Changing a nanobody against 6-carboxy-5,6,7,8-tetrahydropterin synthase

The target, bacterial 6-carboxy-5,6,7,8-tetrahydropterin synthase: MYELTIKRSFVAKHGLRHYQGGTEPIHEHEWHVWITITGTTLDQSGCLIDFVDLNTWFEQSIADWNGKILNEVPPFDDKTSSPSAENVAKVIYNRLSEVVPNTVVLRQIEVEEEPGCRAAYRGMD

The starting nanobody: QVQLQESGGGLVQAGGSLRLSCAASGSVSSMGLVGWYRQAPGKQREFVAISFKTTISYAGSVKGRFTISRDNAKNTVYLQMNSLEPEDTAVYYCNVNRRGSNYWGQGTQVTVSA

Predicted structure:
């Protein structure tokens, strides 16, 4: 079983809903995202997945968020949905899991919005 | 390999409507990501509409005016564009991600006159 992880980032603003009596003031983060892929089959170049392709799929999966206020774009424009690091990781996982090749498994999305504070989603409850 | 062909572009006056079509070789229902992007002269390509299986998202400038849809029986993706504005003038590209492969159409020109 091979495993690889790539790191990407994007810039977006957010405010936690239902935090200390309301929605916290909107603020900006550089969001760091670690994408972990597993599989048993390498291509003819000895790669589990092409990093250029994986980067392209990541960028497409967050294209509607980049440079935006997460509270104002799906799925966090629903006031019952808080754009926490945990929920951001879950949404990225769900979006990216539909585009990766069937020869691999998307194992984990890990997100860091505040330095040293990471949340991960693995898609297996 | 999937081949994409856009159609339905053209010249339209402001306030008008166009429906773009993107015919795909292969099953659109098996795809996780379907989208429309556009590129105005001298500008970078920008997203217009993205359809994941359970979520649809639009660029803020087109929300409420444009609708992405797909017809699995015809292997076709659509962009219904209503209330067109001169700022919508661009080459429109269909994008389909088919499990490990990312495909782009050749583009169709949309021109909106004042």
């Amino acid at each position: 079983m091979y495993e690889l992880t790539i790191k990407r980032s994007f810039v977006a603003k957010h405010g936690l809903r239902h935090y200390q009596g309301g929605t916290e003031p909107i603020h900006e983060h550089e969001w760091h995202v670690w994408i972990t892929i597993t599989g048993t089959t390498l291509d003819q170049s000895g790669c589990l997945i092409d990093f250029v392709d994986l980067n392209t799929w990541f960028e497409q999966s967050i294209a509607d968020w980049n440079g935006k206020i997460l509270n104002e774009v799906p799925p966090f424009d629903d006031k019952t949905s808080s754009p926490s690091a945990e929920n951001v990781a879950k949404v990225i996982y769900n979006r990216l899991s539909e585009v990766v090749p069937n020869t691999v498994v998307l194992r984990q999305i890990e997100v860091e919005e505040e330095p040293g504070c990471r949340a991960a989603y693995r898609g297996m409850d | 390999q999937v081949q994409l062909q856009e159609s339905g572009g053209g010249l339209v006056q402001a306030g008008g409507s166009l429906r773009l079509s993107c015919a795909a070789s292969g099953s659109v229902s098996s795809m996780g990501l379907v989208g429309w992007y556009r590129q105005a002269p001298g500008k970078q390509r920008e997203f217009v509409a993205i359809s994941f299986k359970t979520t649809i998202s639009y660029a803020g400038s087109v929300k409420g005016r444009f609708t992405i849809s797909r017809d699995n029986a015809k292997n076709t993706v659509y962009l219904q564009m209503n209330s067109l504005e001169p700022e919508d003038t661009a080459v429109y590209y269909c994008n389909v991600n088919r499990r490990g492969s990312n495909y782009w159409g050749q583009g169709t020109q949309v021109t909106v006159s004042a």

Residues are numbered sequentially along each chain, not by an antibody scheme. All structures and binding outcomes here are computer predictions, with no assay behind them.

The site spans two helical stretches of the target, one carrying Q60 and D64, the other R95, E98 and V99, plus nearby loops. The nanobody's CDR1 rests against Q60, its CDR2 reaches D64, R95 and E98, and its CDR3 runs along V99. Each candidate is built on the template, the best design so far, and compared with it. Changes always refer to the binder.

What happens with L33K in CDR1, I56K in CDR2 and G100S in CDR3? Result: predicted affinity falls sharply. In the template, L33 lies against target Q60, I56 grazes target P74, and the backbone of G100 hydrogen-bonds to that of target V99. The candidate has no reliable pose. Replacing hydrophobic side chains with charges could be costly, as could losing glycine's flexibility.

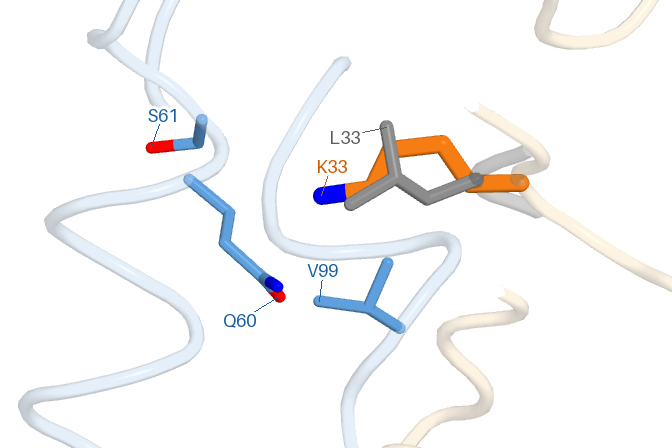
L33K laid onto the template's pose near target Q60, S61 and V99, with the old side chain gray, the new one orange and target residues blue. Dashes in these pictures mark polar contacts in a single prediction; the description keeps to bonds found in a majority of the models.

How do G32K, F52L and R99K, one in each CDR, fare? Result: the candidate ranks worse, and its placement is uncertain. G32 only skims target E98 and V99, while F52 presses on target S61 and R95. R99 hydrogen-bonds to the target backbone at S97 and V100 and leans on target E98 and N102. Leucine may fill the phenyl ring's space poorly, or lysine may crowd position 32.

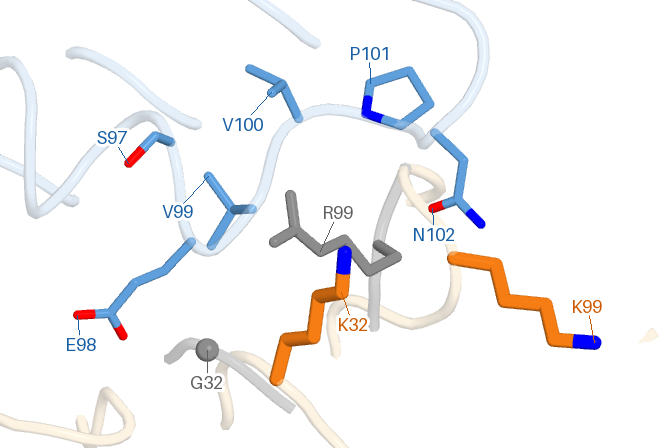
R99K and G32K, with target residues S97 through N102.

What does R99K do alone? Result: it is predicted to be helpful, and this candidate becomes the template. Lysine keeps the hydrogen bond to the backbone of target S97 and the contact with target N102, but gives up target V100 and E98. Those losses do not explain the gain. The previous setback, though, now points toward G32K or F52L.

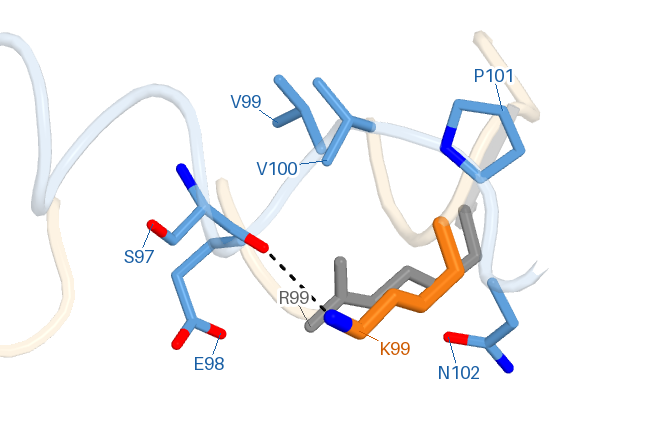
R99K beside target residues S97 through N102.

What about L33H, T55D and G100P? Result: together they are expected to reduce affinity greatly, and no dependable pose emerges. In the current template L33 sits against target V99, and T55 in CDR2 brushes target P74, P75 and R95. Histidine is a more polar neighbor for valine, while proline stiffens CDR3 and has no backbone NH to donate, just where G100 bonds to the target.

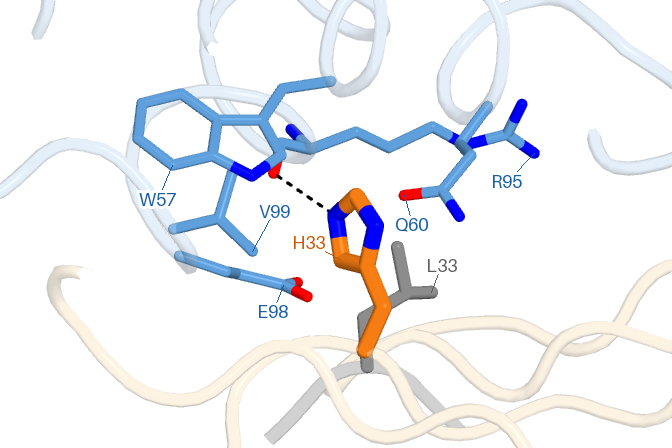
L33H among target W57, Q60, R95, E98 and V99.

How does the template respond to F52M and I56V in CDR2 with R98I in CDR3? Result: the set is predicted to be harmless but no better, so it is not kept. Methionine holds on to target R95 and trades S61 for E98. Valine still grazes target P74, and I98 loses arginine's faint contacts. Hydrogen bonds shuffle across CDR3, with G100 gaining one to target W57 and K99 losing its bond to target S97. A flexible hydrophobic chain seems able to stand in for the ring at 52.

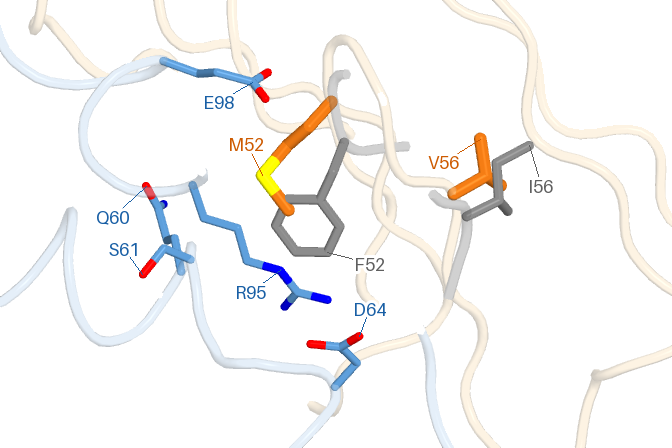
F52M and I56V, with target Q60, S61, D64, R95 and E98.

What is the effect of S57H, in CDR2? Result: predicted affinity is much lower. Serine hydrogen-bonds to target D64 and nestles against both D64 and P74, whereas the histidine version cannot be placed with confidence. A small hydroxyl suits a carboxylate at close range, and a ring probably needs more room than this spot offers.

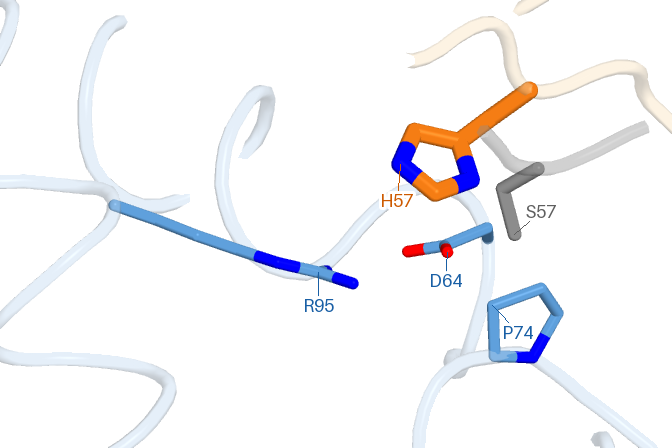
S57H near target D64, P74 and R95.

How do L33F, N97D and G100A perform? Result: the candidate ranks far worse, with no trustworthy pose. All three original residues touch target V99, and N97 in CDR3 also hydrogen-bonds to target Q60. Aspartate swaps an amide that can donate hydrogen bonds for a negative charge that cannot. That is one plausible cost, but the other changes could contribute.

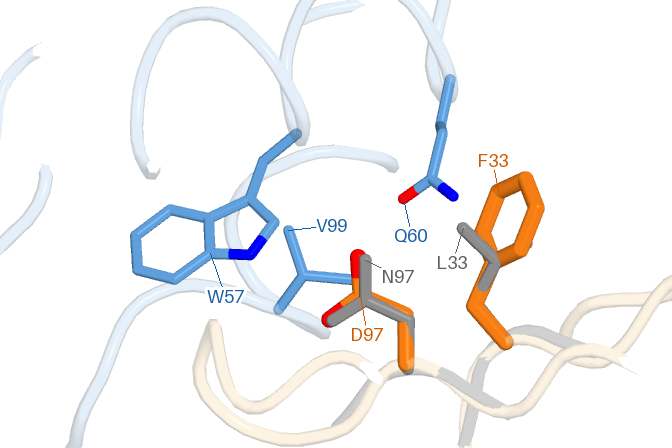
N97D and L33F laid onto the template's pose, with target W57, Q60 and V99.

What follows from F52E and K53H in CDR2 with N102H in CDR3? Result: they are predicted to be very harmful, and the pose becomes uncertain. F52 covers target S61 and R95, K53 lies on target E98, and binder N102 lightly touches target T56, W57 and Q60. Adding a negative charge and removing a positive one near E98 may be unfavorable, on top of losing the ring's packing.

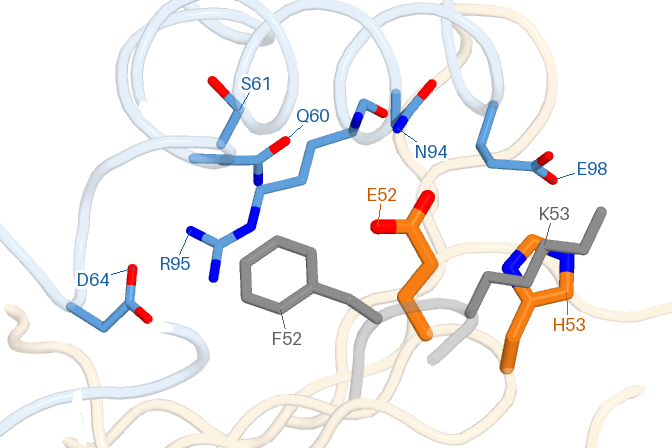
F52E and K53H laid onto the template's pose, with target Q60, S61, D64, N94, R95 and E98.

What do M31F and G32K in CDR1 do with T55S? Result: predicted affinity drops steeply, and no clear pose remains. Neither M31 nor G32 has a lasting target contact, and T55 only brushes the surface, so contacts explain little. G32K appeared in an earlier loss too, which suggests that the loop may need glycine's flexibility or small size.

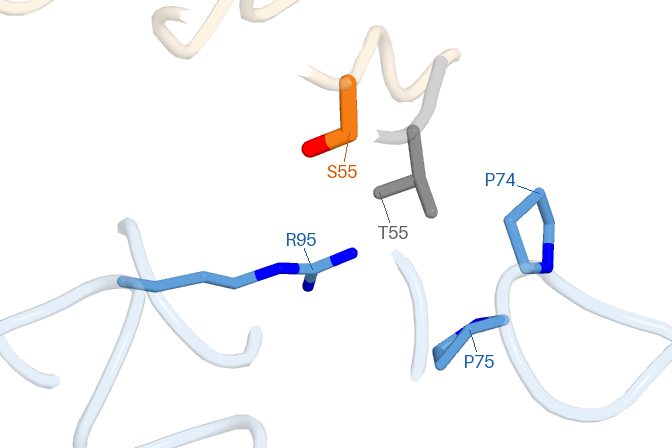
T55S near target P74, P75 and R95.

How does the combination of L33T, G100F and N102T compare? Result: it ranks much worse and cannot be positioned reliably. Threonine offers target V99 less hydrophobic surface than L33 does, and binder N102 has only light contacts to lose. Phenylalanine adds a large ring where the backbone of G100 meets the target, so crowding is a likely contributor.

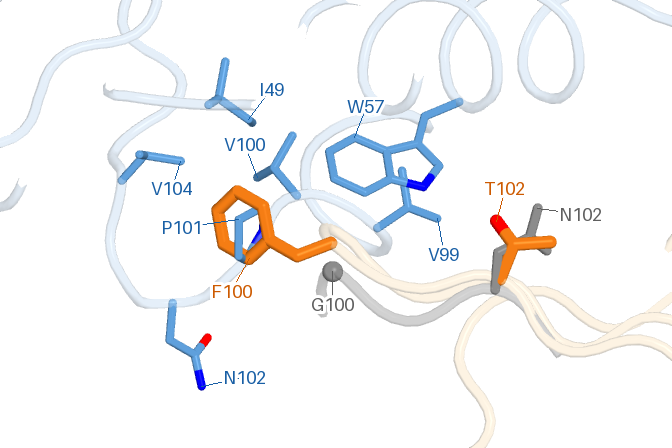
G100F and N102T laid onto the template's pose, with target I49, W57, V99 through N102, and V104.

What comes of L33V, I56F and G100A? Result: a large loss of affinity is expected, again without a settled pose. Valine shortens the reach toward target V99, phenylalanine adds bulk near target P74, and alanine adds a methyl beside the backbone hydrogen bond. Every replacement of G100 has fared badly, though always alongside a change at 33, so its role is not isolated.

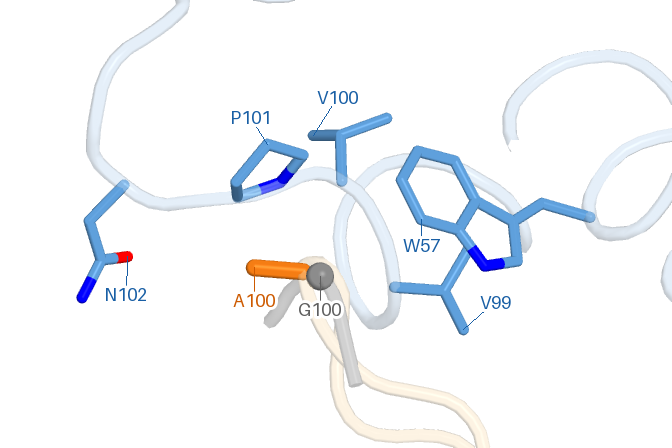
G100A laid onto the template's pose, with target W57 and V99 through N102.

What happens when G32K and T55S accompany K99R? Result: predicted affinity is far lower, and the arrangement is unresolved. G32 and T55 contribute little direct contact. K99R undoes a helpful change at the residue facing target S97 and N102, which may account for some of the loss, and G32K is again a suspect.

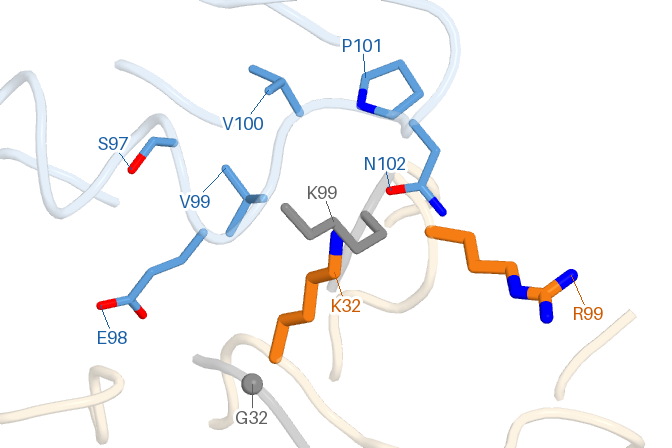
K99R and G32K, with target residues S97 through N102.

And M31F, L33F and K99E? Result: predicted affinity rises, and all three changes enter the template. F33 spans target Q60 and V99, where leucine lay against V99 alone. F31 stays off the target, and E99 gives up lysine's contacts to merely graze target P101. Binder I50 now meets target A63 and D64, and F52 reaches target E98, although N97 loses its bond to target Q60. Broader packing plausibly drives the gain, but no single change can be credited. The earlier loss involving L33F now points toward N97D or G100A.

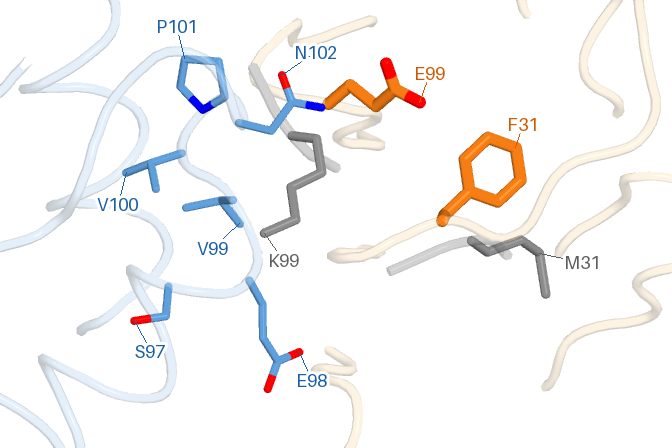
K99E and M31F, with target residues S97 through N102.

What does F52Y do by itself? Result: it is predicted to be strongly harmful, leaving no credible pose. F52 lies against target R95 and E98, and tyrosine adds only a hydroxyl to its ring. That polar tip may lack room or a partner, which would fit the apparent tolerance for flexible, nonpolar methionine.

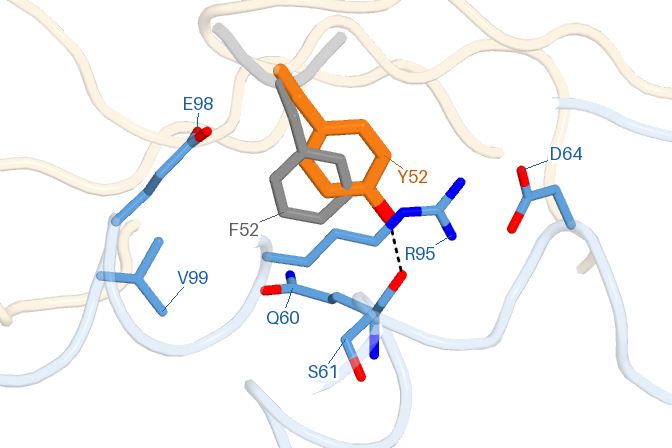
F52Y among target Q60, S61, D64, R95, E98 and V99.

How do F31M, T54S and N102Y fare together? Result: they are expected to enhance affinity, and the template takes on all three. Binder N102 touched target T56 and hydrogen-bonded to target Q60. Tyrosine instead lies across target D53, T56 and W57 and hydrogen-bonds to D53, while N97 regains its bond to Q60. M31 has no steady contact, and S54 skims target E98 as threonine did. The new ring and hydroxyl are the likeliest source of the gain, though N102Y is not tested alone.

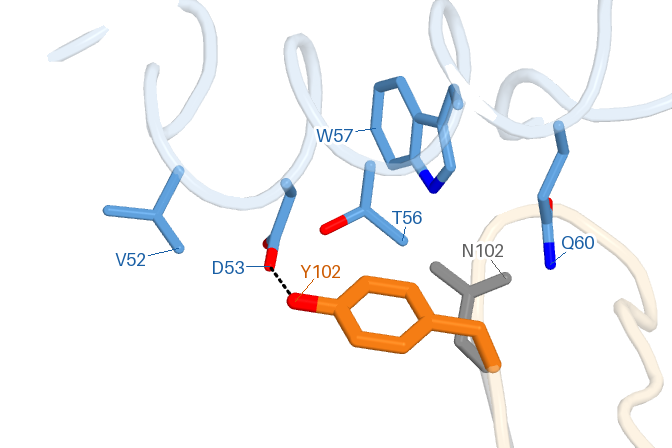
N102Y beside target V52, D53, T56, W57 and Q60.

What about F33L, F52N and N97K? Result: the candidate ranks far worse and has no convincing pose, so the template stands. The changes remove the ring lying on target Q60 and V99, the ring lying on target S61, R95 and E98, and the amide that hydrogen-bonds to Q60 and the V99 backbone. Leucine served in earlier templates, so F52N and N97K are the stronger suspects.

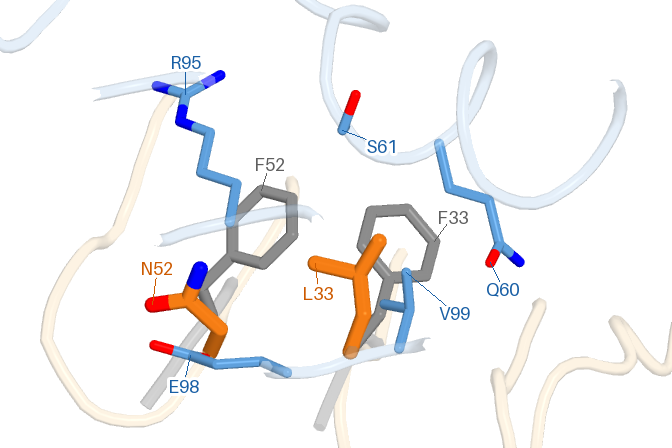
F52N and F33L laid onto the template's pose, with target Q60, S61, R95, E98 and V99.

The best design carries L33F, T54S, R99E and N102Y. Its predicted affinity is much higher than the starting nanobody's, and its modelled interface is moderately confident.

Its sequence: QVQLQESGGGLVQAGGSLRLSCAASGSVSSMGFVGWYRQAPGKQREFVAISFKSTISYAGSVKGRFTISRDNAKNTVYLQMNSLEPEDTAVYYCNVNREGSYYWGQGTQVTVSA

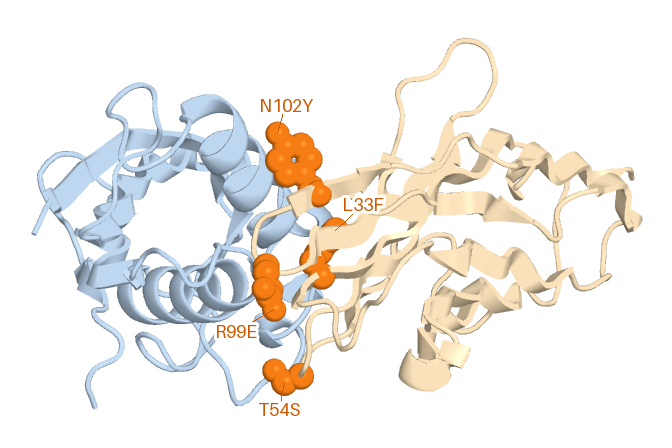
The final complex, with the target pale blue, the binder pale orange and side chains that differ from the start as orange spheres.

The predictions favor a binder that covers this site with well-fitted rings: F33 over target Q60 and V99, F52 over target S61, R95 and E98, and Y102 over target T56 and W57, its hydroxyl reaching D53. Between them belong compact polar residues, with S57 bonding to target D64, N95 and N97 bonding to target Q60, and G100 bringing its backbone to target W57 and V99. Binder F47 and I50 add packing at target D64, K53 lies against target E98, and framework K63 forms a salt bridge with target D77. Position 99 does not appear to need a positive charge.

The clearest things to avoid are tyrosine at 52 and histidine at 57, each predicted to be very harmful alone. On the weaker evidence of combined changes, the predictions also favor keeping glycine at 32 and 100 and keeping charges away from 33, 52 and 97.